# A nanobody against a thioredoxin-like fold protein

A tyrosine on a β-strand marks this site, offering both an aromatic face and a hydroxyl beside a patch of hydrophobic side chains. The target is a thioredoxin-like fold domain-containing protein from Bacteroidaceae, and the binder is a nanobody. All structures and binding effects here are predicted by computation; none is measured in a laboratory.

Target sequence: MIKNVKWFFVVLVFSSLISFSSTKKSVPTEKLALGDKAPELVLCNEMQPLNLQDASGNYTLLSFWASYDASSRAQNAALSHLLKNQDQVKMISISFDRYRSVFNAAVRQDQIDTASCHLEMEGENSKIFKSYGLESGFRNFLLNSEGVIVAKNVTASELASYLN

Starting nanobody: QVQLQESGGGLVQAGGSLRLSCAASGSISSFSEVGWYRQAPGKQREFVAISDSRGTNYAGSVKGRFTISRDNAKNTVYLQMNSLEPEDTAVYYCNVGRNFRSYWGQGTQVTVSA

This is the structural model for those sequences.
Amino acid sequence: MIKNVKWFFVVLVFSSLISFSSTKKSVPTEKLALGDKAPELVLCNEMQPLNLQDASGNYTLLSFWASYDASSRAQNAALSHLLKNQDQVKMISISFDRYRSVFNAAVRQDQIDTASCHLEMEGENSKIFKSYGLESGFRNFLLNSEGVIVAKNVTASELASYLN
Amino acid sequence: QVQLQESGGGLVQAGGSLRLSCAASGSISSFSEVGWYRQAPGKQREFVAISDSRGTNYAGSVKGRFTISRDNAKNTVYLQMNSLEPEDTAVYYCNVGRNFRSYWGQGTQVTVSA
């Protein structure tokens, strides 16, 4: 209870209270909360949505990042490396870089598996960026097999502690 | 394998209460999250409640009326449902996560009469 309440309140405090910077804009409380179904994920140049459900019952990690955002880029790389050689968690990585050459260079430099990594060239103007509430910052989501959000902003070390 | 069995459903008048139980075939302390979902006739399954190590969340329609809890000694997850409304009529499903896999019970019917 106390550790669960502390984690829960830290997320709410970060989004609700401005304690560290008095000029920081208020972040919306929760665009996507635990228990919400993840919005449909259709890249601007694709006809079919990416499959966010898994018939085998496995979880999916959605990682949203851009090469110009150091924190999300580092987290994406760490998660990509962690998940690359296991079958418990599928990874879907979405970059919001506006240029394919920039995206390709970042993926190569970070040594990311290209099979799970996708580019949304409409960037911050994209439907995905808006529907996932990324105006308040890049983040990741852990989804259960039905595409329901069961965790947010998972670090690679947190995820590693539960992998076999 | 995780096996889940729901019980405690039934017919209740509006304003009444029910407590649903979900008995698990293993230690519930090993679950990364536990939750309740429901499906009304002709609708998609919807989220009701979830609890994990970081906290608890509820669907807006049930917040303040429903409470998820667990009893590790009995390996059982509960949903206490108070102030029930006809709109709460649905099949209620227990759901847990373990080792990044989802497990579901077969459901228990809850019917709330006006």

Numbering is sequential along each chain, without an antibody numbering scheme. The tyrosine is the target's Tyr59. At the start, the binder's Phe100, in CDR3, lies against it and the neighbouring hydrophobic patch. In CDR2, Ile50 rests on the target's Leu34 and Val150, and Arg54 forms a salt bridge with its Glu158.

Every edit is in the binder. Each variant is made from, and compared with, the working design, meaning the best so far.

## CDR2 and the rim around Tyr59

With G55P+T56Y+N57S, predicted binding is much weaker, and the starting nanobody remains the working design. The binder's Gly55 and Thr56 make no steady target contact, while Asn57 hydrogen-bonds to the backbone of the target's Leu34. The variant has no reliable pose. Proline may restrict a turn that glycine allows, but the three edits cannot be separated.

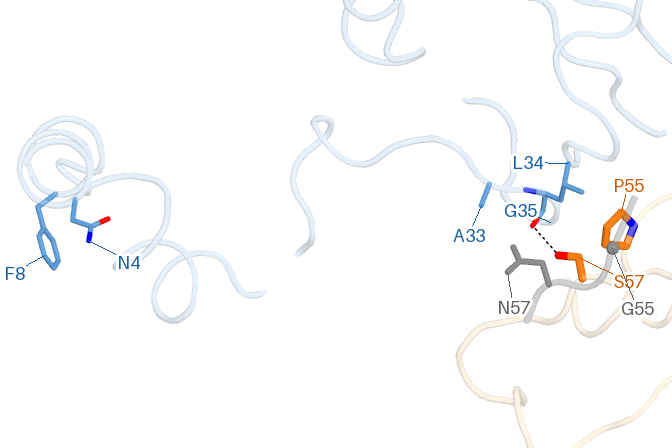
N57S and G55P near the target's Ala33, Leu34 and Gly35, with old side chains gray, new ones orange and target residues blue. Dashes in these pictures mark polar contacts in a single prediction; the text follows the consensus of the predictions, so the two can differ.

E33Y+S102D is expected to help greatly and becomes the working design. In CDR1, Glu33 hydrogen-bonds to the target's Tyr59; Tyr33 bonds to Asn144 instead and keeps the contact with Val150. In CDR3, Asp102 gives up serine's backbone bond with the target's Gly57, but keeps the bonds to Ser145, adds one to Tyr59 and lies against Tyr59 and Asn144. The binder's Arg101 also gains bonds to the target's Gly57 and Tyr59. An aromatic ring plausibly suits the valine, and a carboxylate the nearby hydroxyls, though neither edit can claim the gain alone.

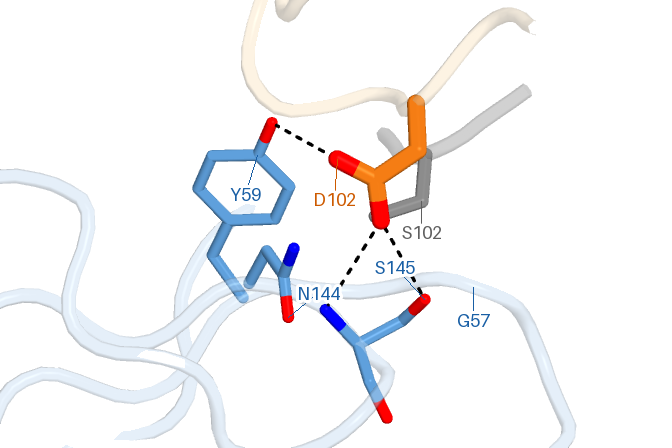
S102D with the target's Gly57, Tyr59, Asn144 and Ser145.

N57M is predicted to impair binding severely and is dropped. The binder's Asn57 both touches the target's Leu34 and hydrogen-bonds to its backbone; with methionine, the complex cannot be placed with confidence. Methionine is longer and a poor hydrogen-bond partner, so this spot probably needs a compact polar group despite the neighbouring leucine.

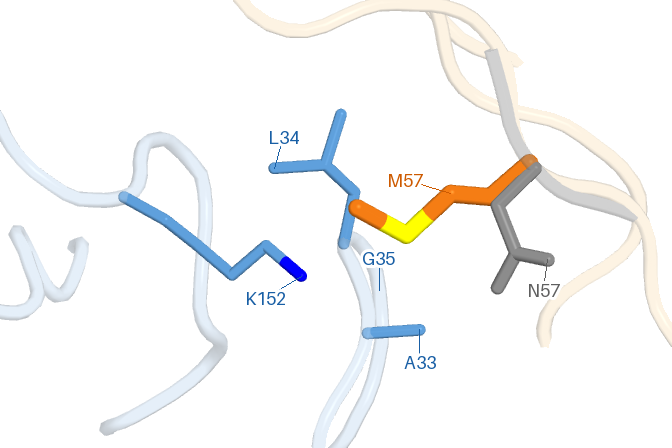
N57M, laid onto the earlier design's pose, beside the target's Ala33, Leu34 and Gly35.

Predicted binding is sharply reduced by Y33H+D52T+D102S, which is also dropped. His33 still meets the target's Val150 but loses the bond to Asn144. In CDR2, Thr52 only grazes the Leu34 that Asp52 rests on. Ser102 trades aspartate's bonds to Tyr59 and Ser145 for one to the target's Glu146. The pose shifts, breaking the salt bridge from the binder's Arg45 to Glu146 and Phe100's contact with the target's Leu142. Losing the polar network around Tyr59 may be part of the cost.

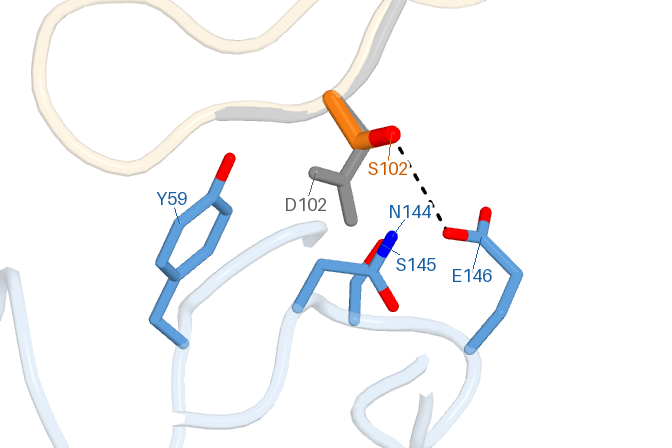
D102S, with the old binder laid onto the new pose, near the target's Tyr59, Asn144, Ser145 and Glu146.

## The hydrophobic patches and their edges

S30I+Y33V+F100W is expected to hurt and is not kept. In CDR1, Ser30 only brushes the target's Tyr162, and Ile30 finds no steady partner. Val33 loses tyrosine's contacts with Asn144 and Val150, merely skimming Tyr59. Trp100 retains most of the hydrophobic patch and makes a backbone bond with Tyr59, but loses the target's Gln88 and Leu142. Either the smaller residue at 33 or the larger ring at 100 could be the poorer fit.

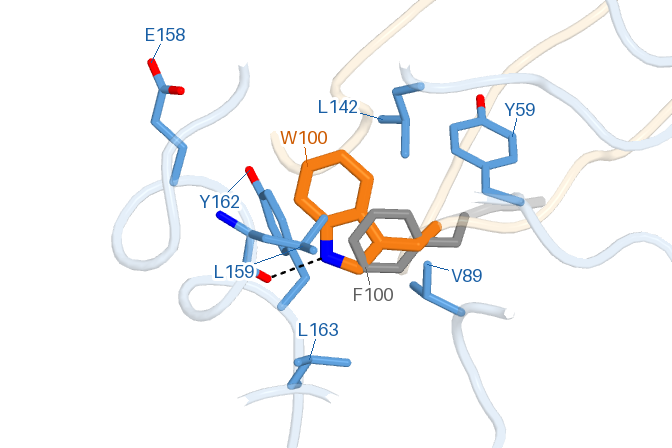
F100W among the target's Tyr59, Val89, Leu142, Leu159, Tyr162 and Leu163.

For I50E+T56S, predicted binding is far weaker, so the working design stays. The binder's Ile50 covers the target's Leu34, Gly35 and Val150, whereas Thr56 has no steady contact. No dependable pose emerges after the edits. The likelier cause is the charge placed against nonpolar surface, where glutamate would shed water without gaining a partner.

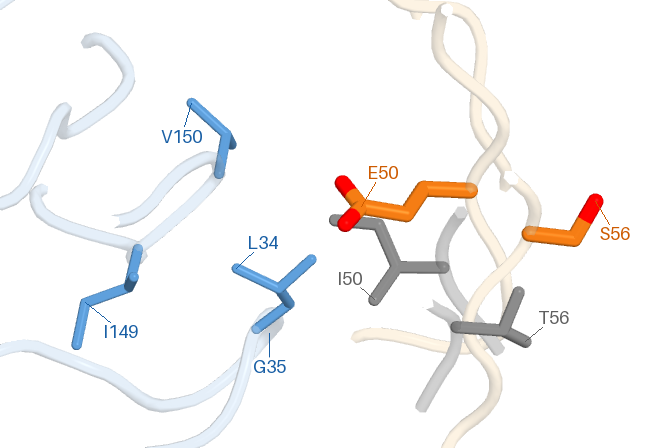
I50E and T56S near the target's Leu34, Gly35, Ile149 and Val150.

G55D is predicted to improve binding and joins the working design. Gly55 hardly reaches the target's Leu34, while aspartate settles against it, and the binder's Ser32 gains contact with the target's Tyr162. No salt bridge appears, so the benefit may come from closer packing or a better-seated loop.

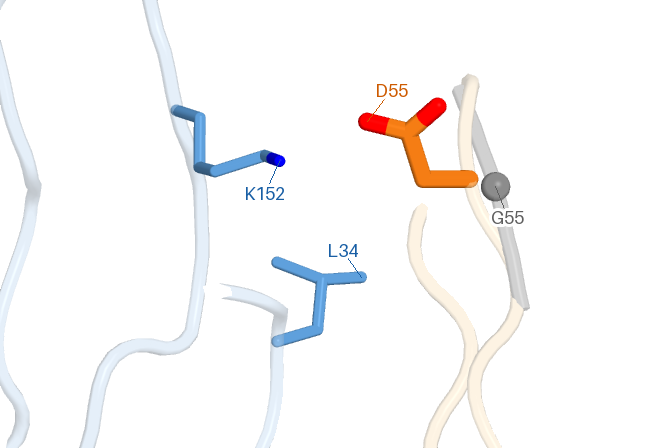
G55D beside the target's Leu34 and Lys152.

Y33R+I50P+N57R is expected to hurt badly and is discarded. The original binder residues cover the target's Val150 and Leu34 and hydrogen-bond to Asn144 and the Leu34 backbone; their replacements leave the pose uncertain. Two long, charged side chains probably suit this surface poorly, and proline may distort the strand leading into CDR2.

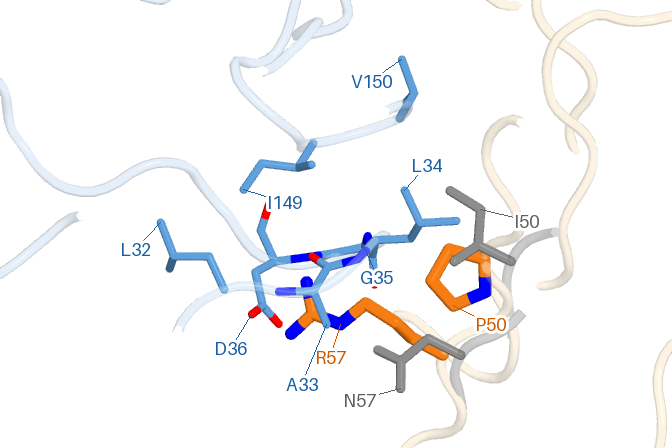
N57R and I50P, laid onto the earlier design's pose, near the target's Leu34, Gly35 and Val150.

## CDR3 and the Tyr59 strand

After R101K, predicted binding is essentially unchanged, and arginine stays. The binder's Arg101 lies on the target's Gly57 and bonds through its own backbone to Tyr59. Lysine keeps that backbone bond and exchanges the Gly57 contact for hydrogen bonds to Asn58 and the Ser56 backbone. Such bonds may gain little when water can satisfy the same groups.

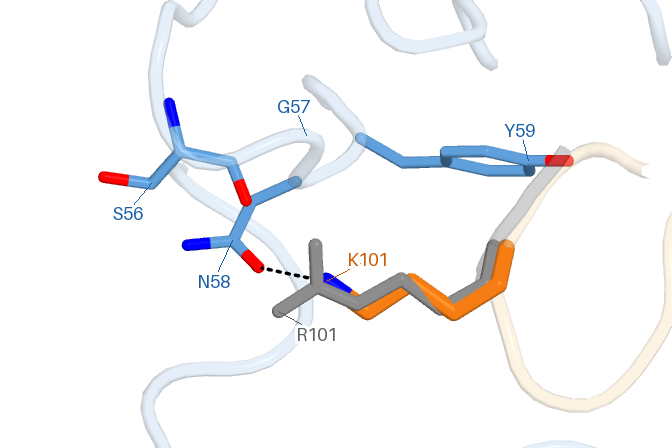
R101K with the target's Ser56, Gly57, Asn58 and Tyr59.

I50H+F100I+D102N is predicted to impair binding greatly and is set aside. The edits alter Ile50 on the target's Leu34 and Val150, Phe100 in the hydrophobic patch, and Asp102 at Tyr59 and Ser145. No trustworthy pose remains. Histidine adds polarity, isoleucine lacks a broad flat ring, and asparagine removes the charge; any of these could contribute.

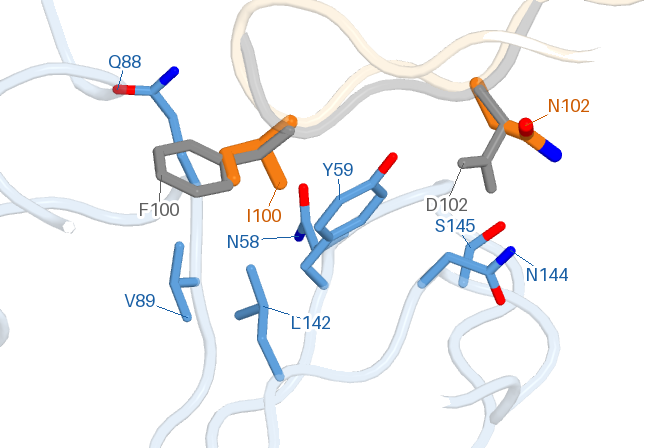
F100I and D102N, laid onto the earlier design's pose, near the target's Tyr59, Val89, Leu142, Asn144 and Ser145.

Y33H+D55S+N99K leaves predicted binding about the same and is not adopted. His33 loses the bond to the target's Asn144 but lies on Tyr59 and Val150. Ser55 makes only light contact with Leu34 and Lys152. In CDR3, Lys99 rests on the target's Asn164, giving up asparagine's bonds to that residue and Gln88. New bonds from the binder's Asp52 and Ser53 to the target's Lys152 backbone and Glu158 may compensate. Since histidine is tolerated here, it is unlikely to explain the Y33H+D52T+D102S loss by itself.

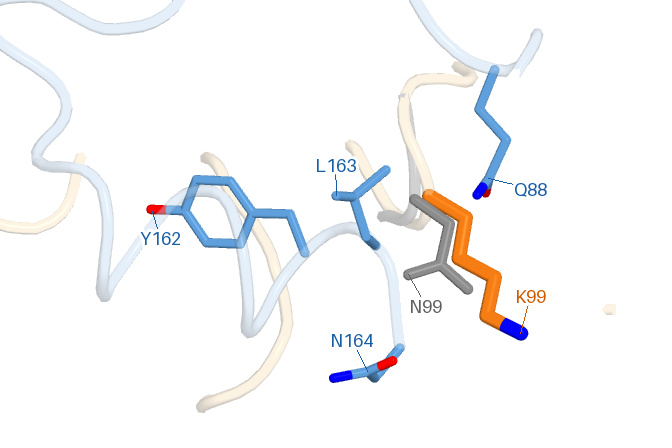
N99K, with the old binder laid onto the new pose, beside the target's Gln88, Tyr162, Leu163 and Asn164.

## Single positions by Leu34, Gly57 and Val150

With N57S alone, predicted binding holds steady, and the working design keeps asparagine. Serine preserves both the contact with the target's Leu34 and the bond to its backbone. Set beside methionine, this supports a need for a small polar side chain. It also points toward G55P or T56Y as the trouble in the first variant, although the surrounding sequence differs.

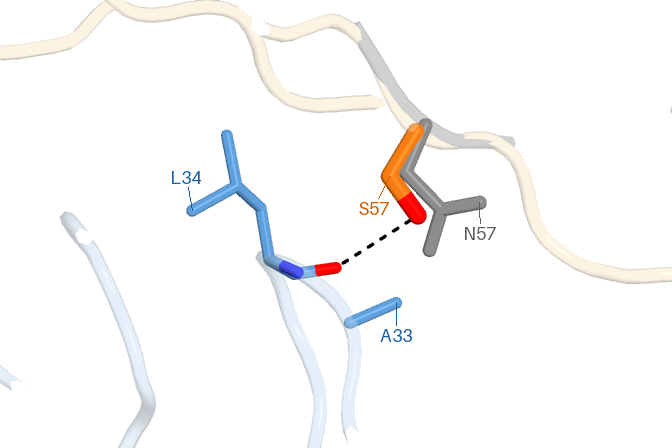
N57S beside the target's Ala33 and Leu34.

Predicted binding is weaker with R101G, which is dropped. The binder's backbone bond to the target's Tyr59 survives, but the contact with Gly57 disappears. Because lysine serves as well as arginine, a long side chain probably helps by reaching the target's loop, or glycine may leave CDR3 too flexible.

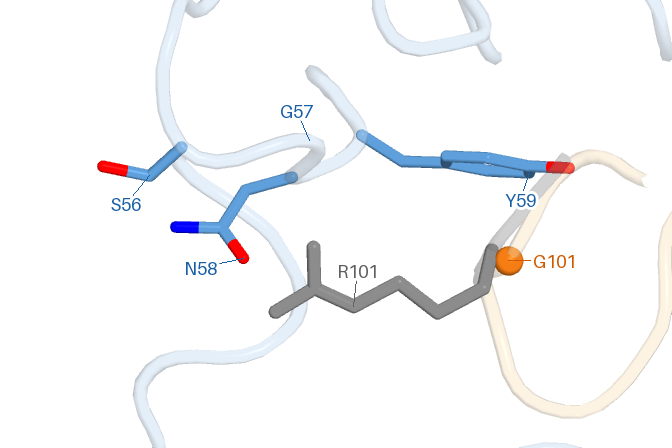
R101G with the target's Ser56, Gly57, Asn58 and Tyr59.

Y33F is expected to make little difference, so tyrosine stays. Phe33 cannot hydrogen-bond to the target's Asn144, but it lies against Tyr59 and Val150, and the binder's Asp102 takes up a bond to Asn144 while losing one to the Ser145 backbone. The ring seems to matter more than its hydroxyl.

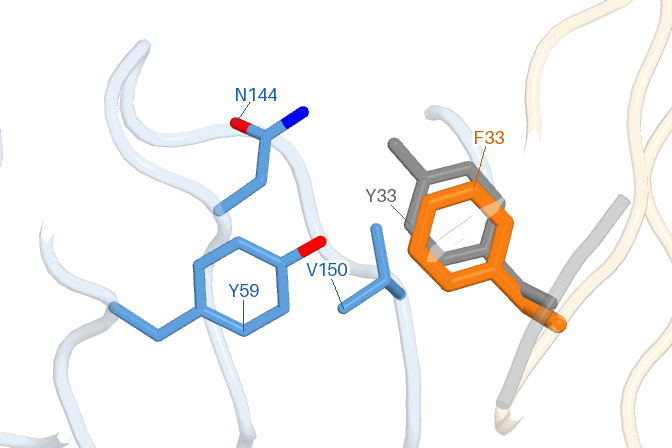
Y33F among the target's Tyr59, Asn144 and Val150.

## Around the C-terminal helix

Predicted binding is improved by D52N+S53R+R101K, which becomes the working design. Asn52 exchanges aspartate's contact with the target's Leu34 for a hydrogen bond to the Val150 backbone. Where Ser53 scarcely reaches the target's Tyr162, Arg53 lies against it and bonds to Ser161. Lys101 again bonds to Ser56 and Asn58. Since R101K alone has no clear effect, the gain probably comes from the CDR2 pair, in which an amide can donate a hydrogen bond and a long side chain can reach the helix.

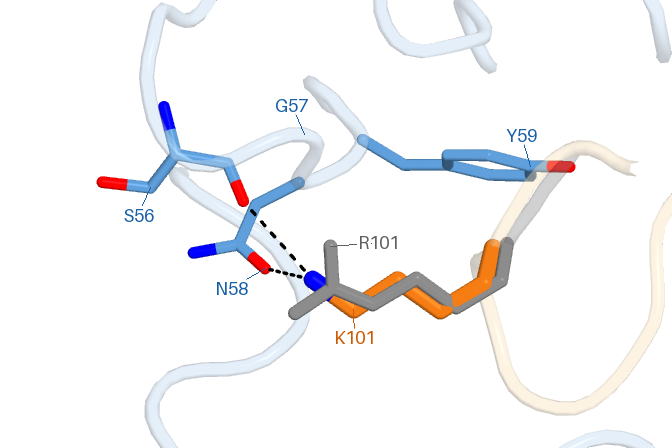
R101K with the target's Ser56, Gly57, Asn58 and Tyr59.

G97D+N99T is predicted to impair binding and is not kept. In CDR3, Asp97 touches and hydrogen-bonds to the target's Tyr59, which glycine barely reaches, and Thr99 preserves the backbone bond to Gln88. However, the binder's Asp102 now sits close to the target's like-charged Glu146, while Ile50 loses contact with Gly35, and Asp55 and Asn57 no longer rest on Leu34. These costs appear to outweigh the new contacts at Tyr59.

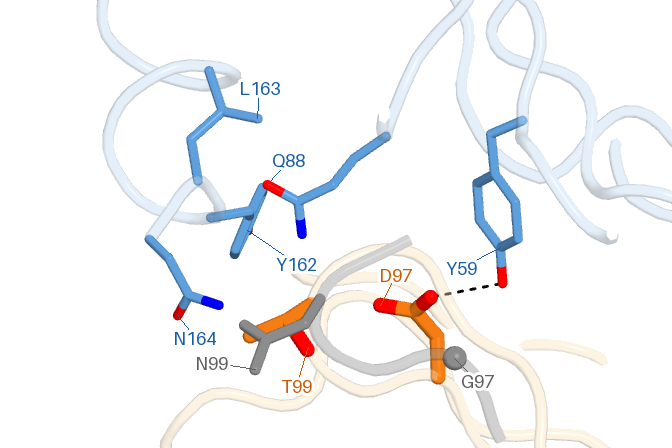
N99T and G97D near the target's Tyr59, Gln88, Tyr162 and Asn164.

For R53H+R54K, predicted binding is roughly unchanged, and the working design stands. His53 still lies on the target's Tyr162 but loses the bond to Ser161. Lys54 keeps the Glu158 salt bridge and the Lys152 backbone bond, adding one to the Asn153 backbone. The binder's Lys101 loses its bonds to Ser56 and Asn58. Covering the tyrosine and pairing with the glutamate seem to matter more than the exact side chains used.

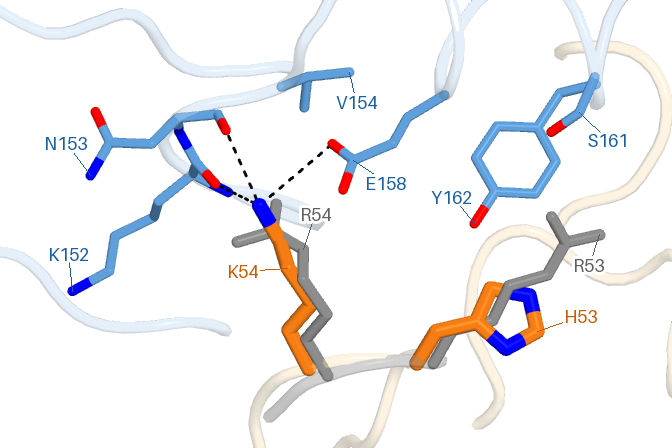
R54K and R53H beside the target's Lys152, Asn153, Glu158, Ser161 and Tyr162.

## What this target wants

The best design carries E33Y+D52N+S53R+G55D+R101K+S102D. Its interface is modelled with confidence, and its predicted binding is much stronger than that of the starting nanobody.

Final nanobody: QVQLQESGGGLVQAGGSLRLSCAASGSISSFSYVGWYRQAPGKQREFVAISNRRDTNYAGSVKGRFTISRDNAKNTVYLQMNSLEPEDTAVYYCNVGRNFKDYWGQGTQVTVSA

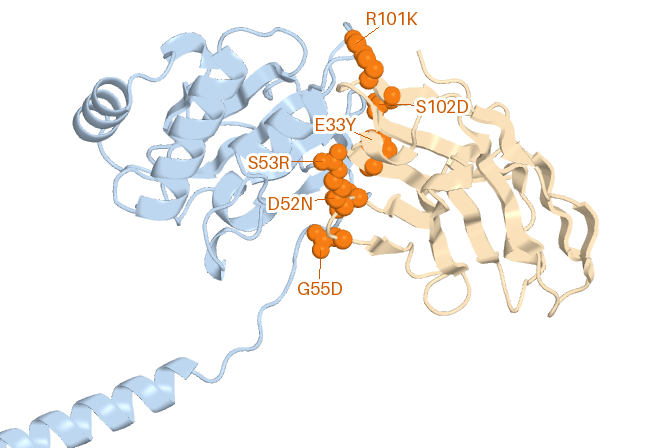
The final complex, with the target pale blue, the binder pale orange and side chains that differ from the start as orange spheres.

The predictions favor a binder that covers two nonpolar areas. Phe100 occupies the target's patch of Tyr59, Val89, Leu159, Tyr162 and Leu163, while Ile50 and a ring at 33, tyrosine or phenylalanine, cover the Leu34 and Val150 surface. The case for Phe100 and Ile50 rests on their contacts and on variants with several edits.

Around these areas, the predictions favor Asp102 facing the target's Tyr59 and Ser145, a long basic residue at 101, and a small polar one at 57. Along CDR2, they favor Asp55 on the target's Leu34, a positive charge at 54 for Glu158, and Asn52 together with arginine or histidine at 53 against Tyr162.

The clearest things to avoid are methionine at binder position 57 and glycine at 101. Combined edits also warn against polar residues or proline at 50, proline at 55, and a second CDR3 acid at 97, which may push Asp102 toward the target's Glu146.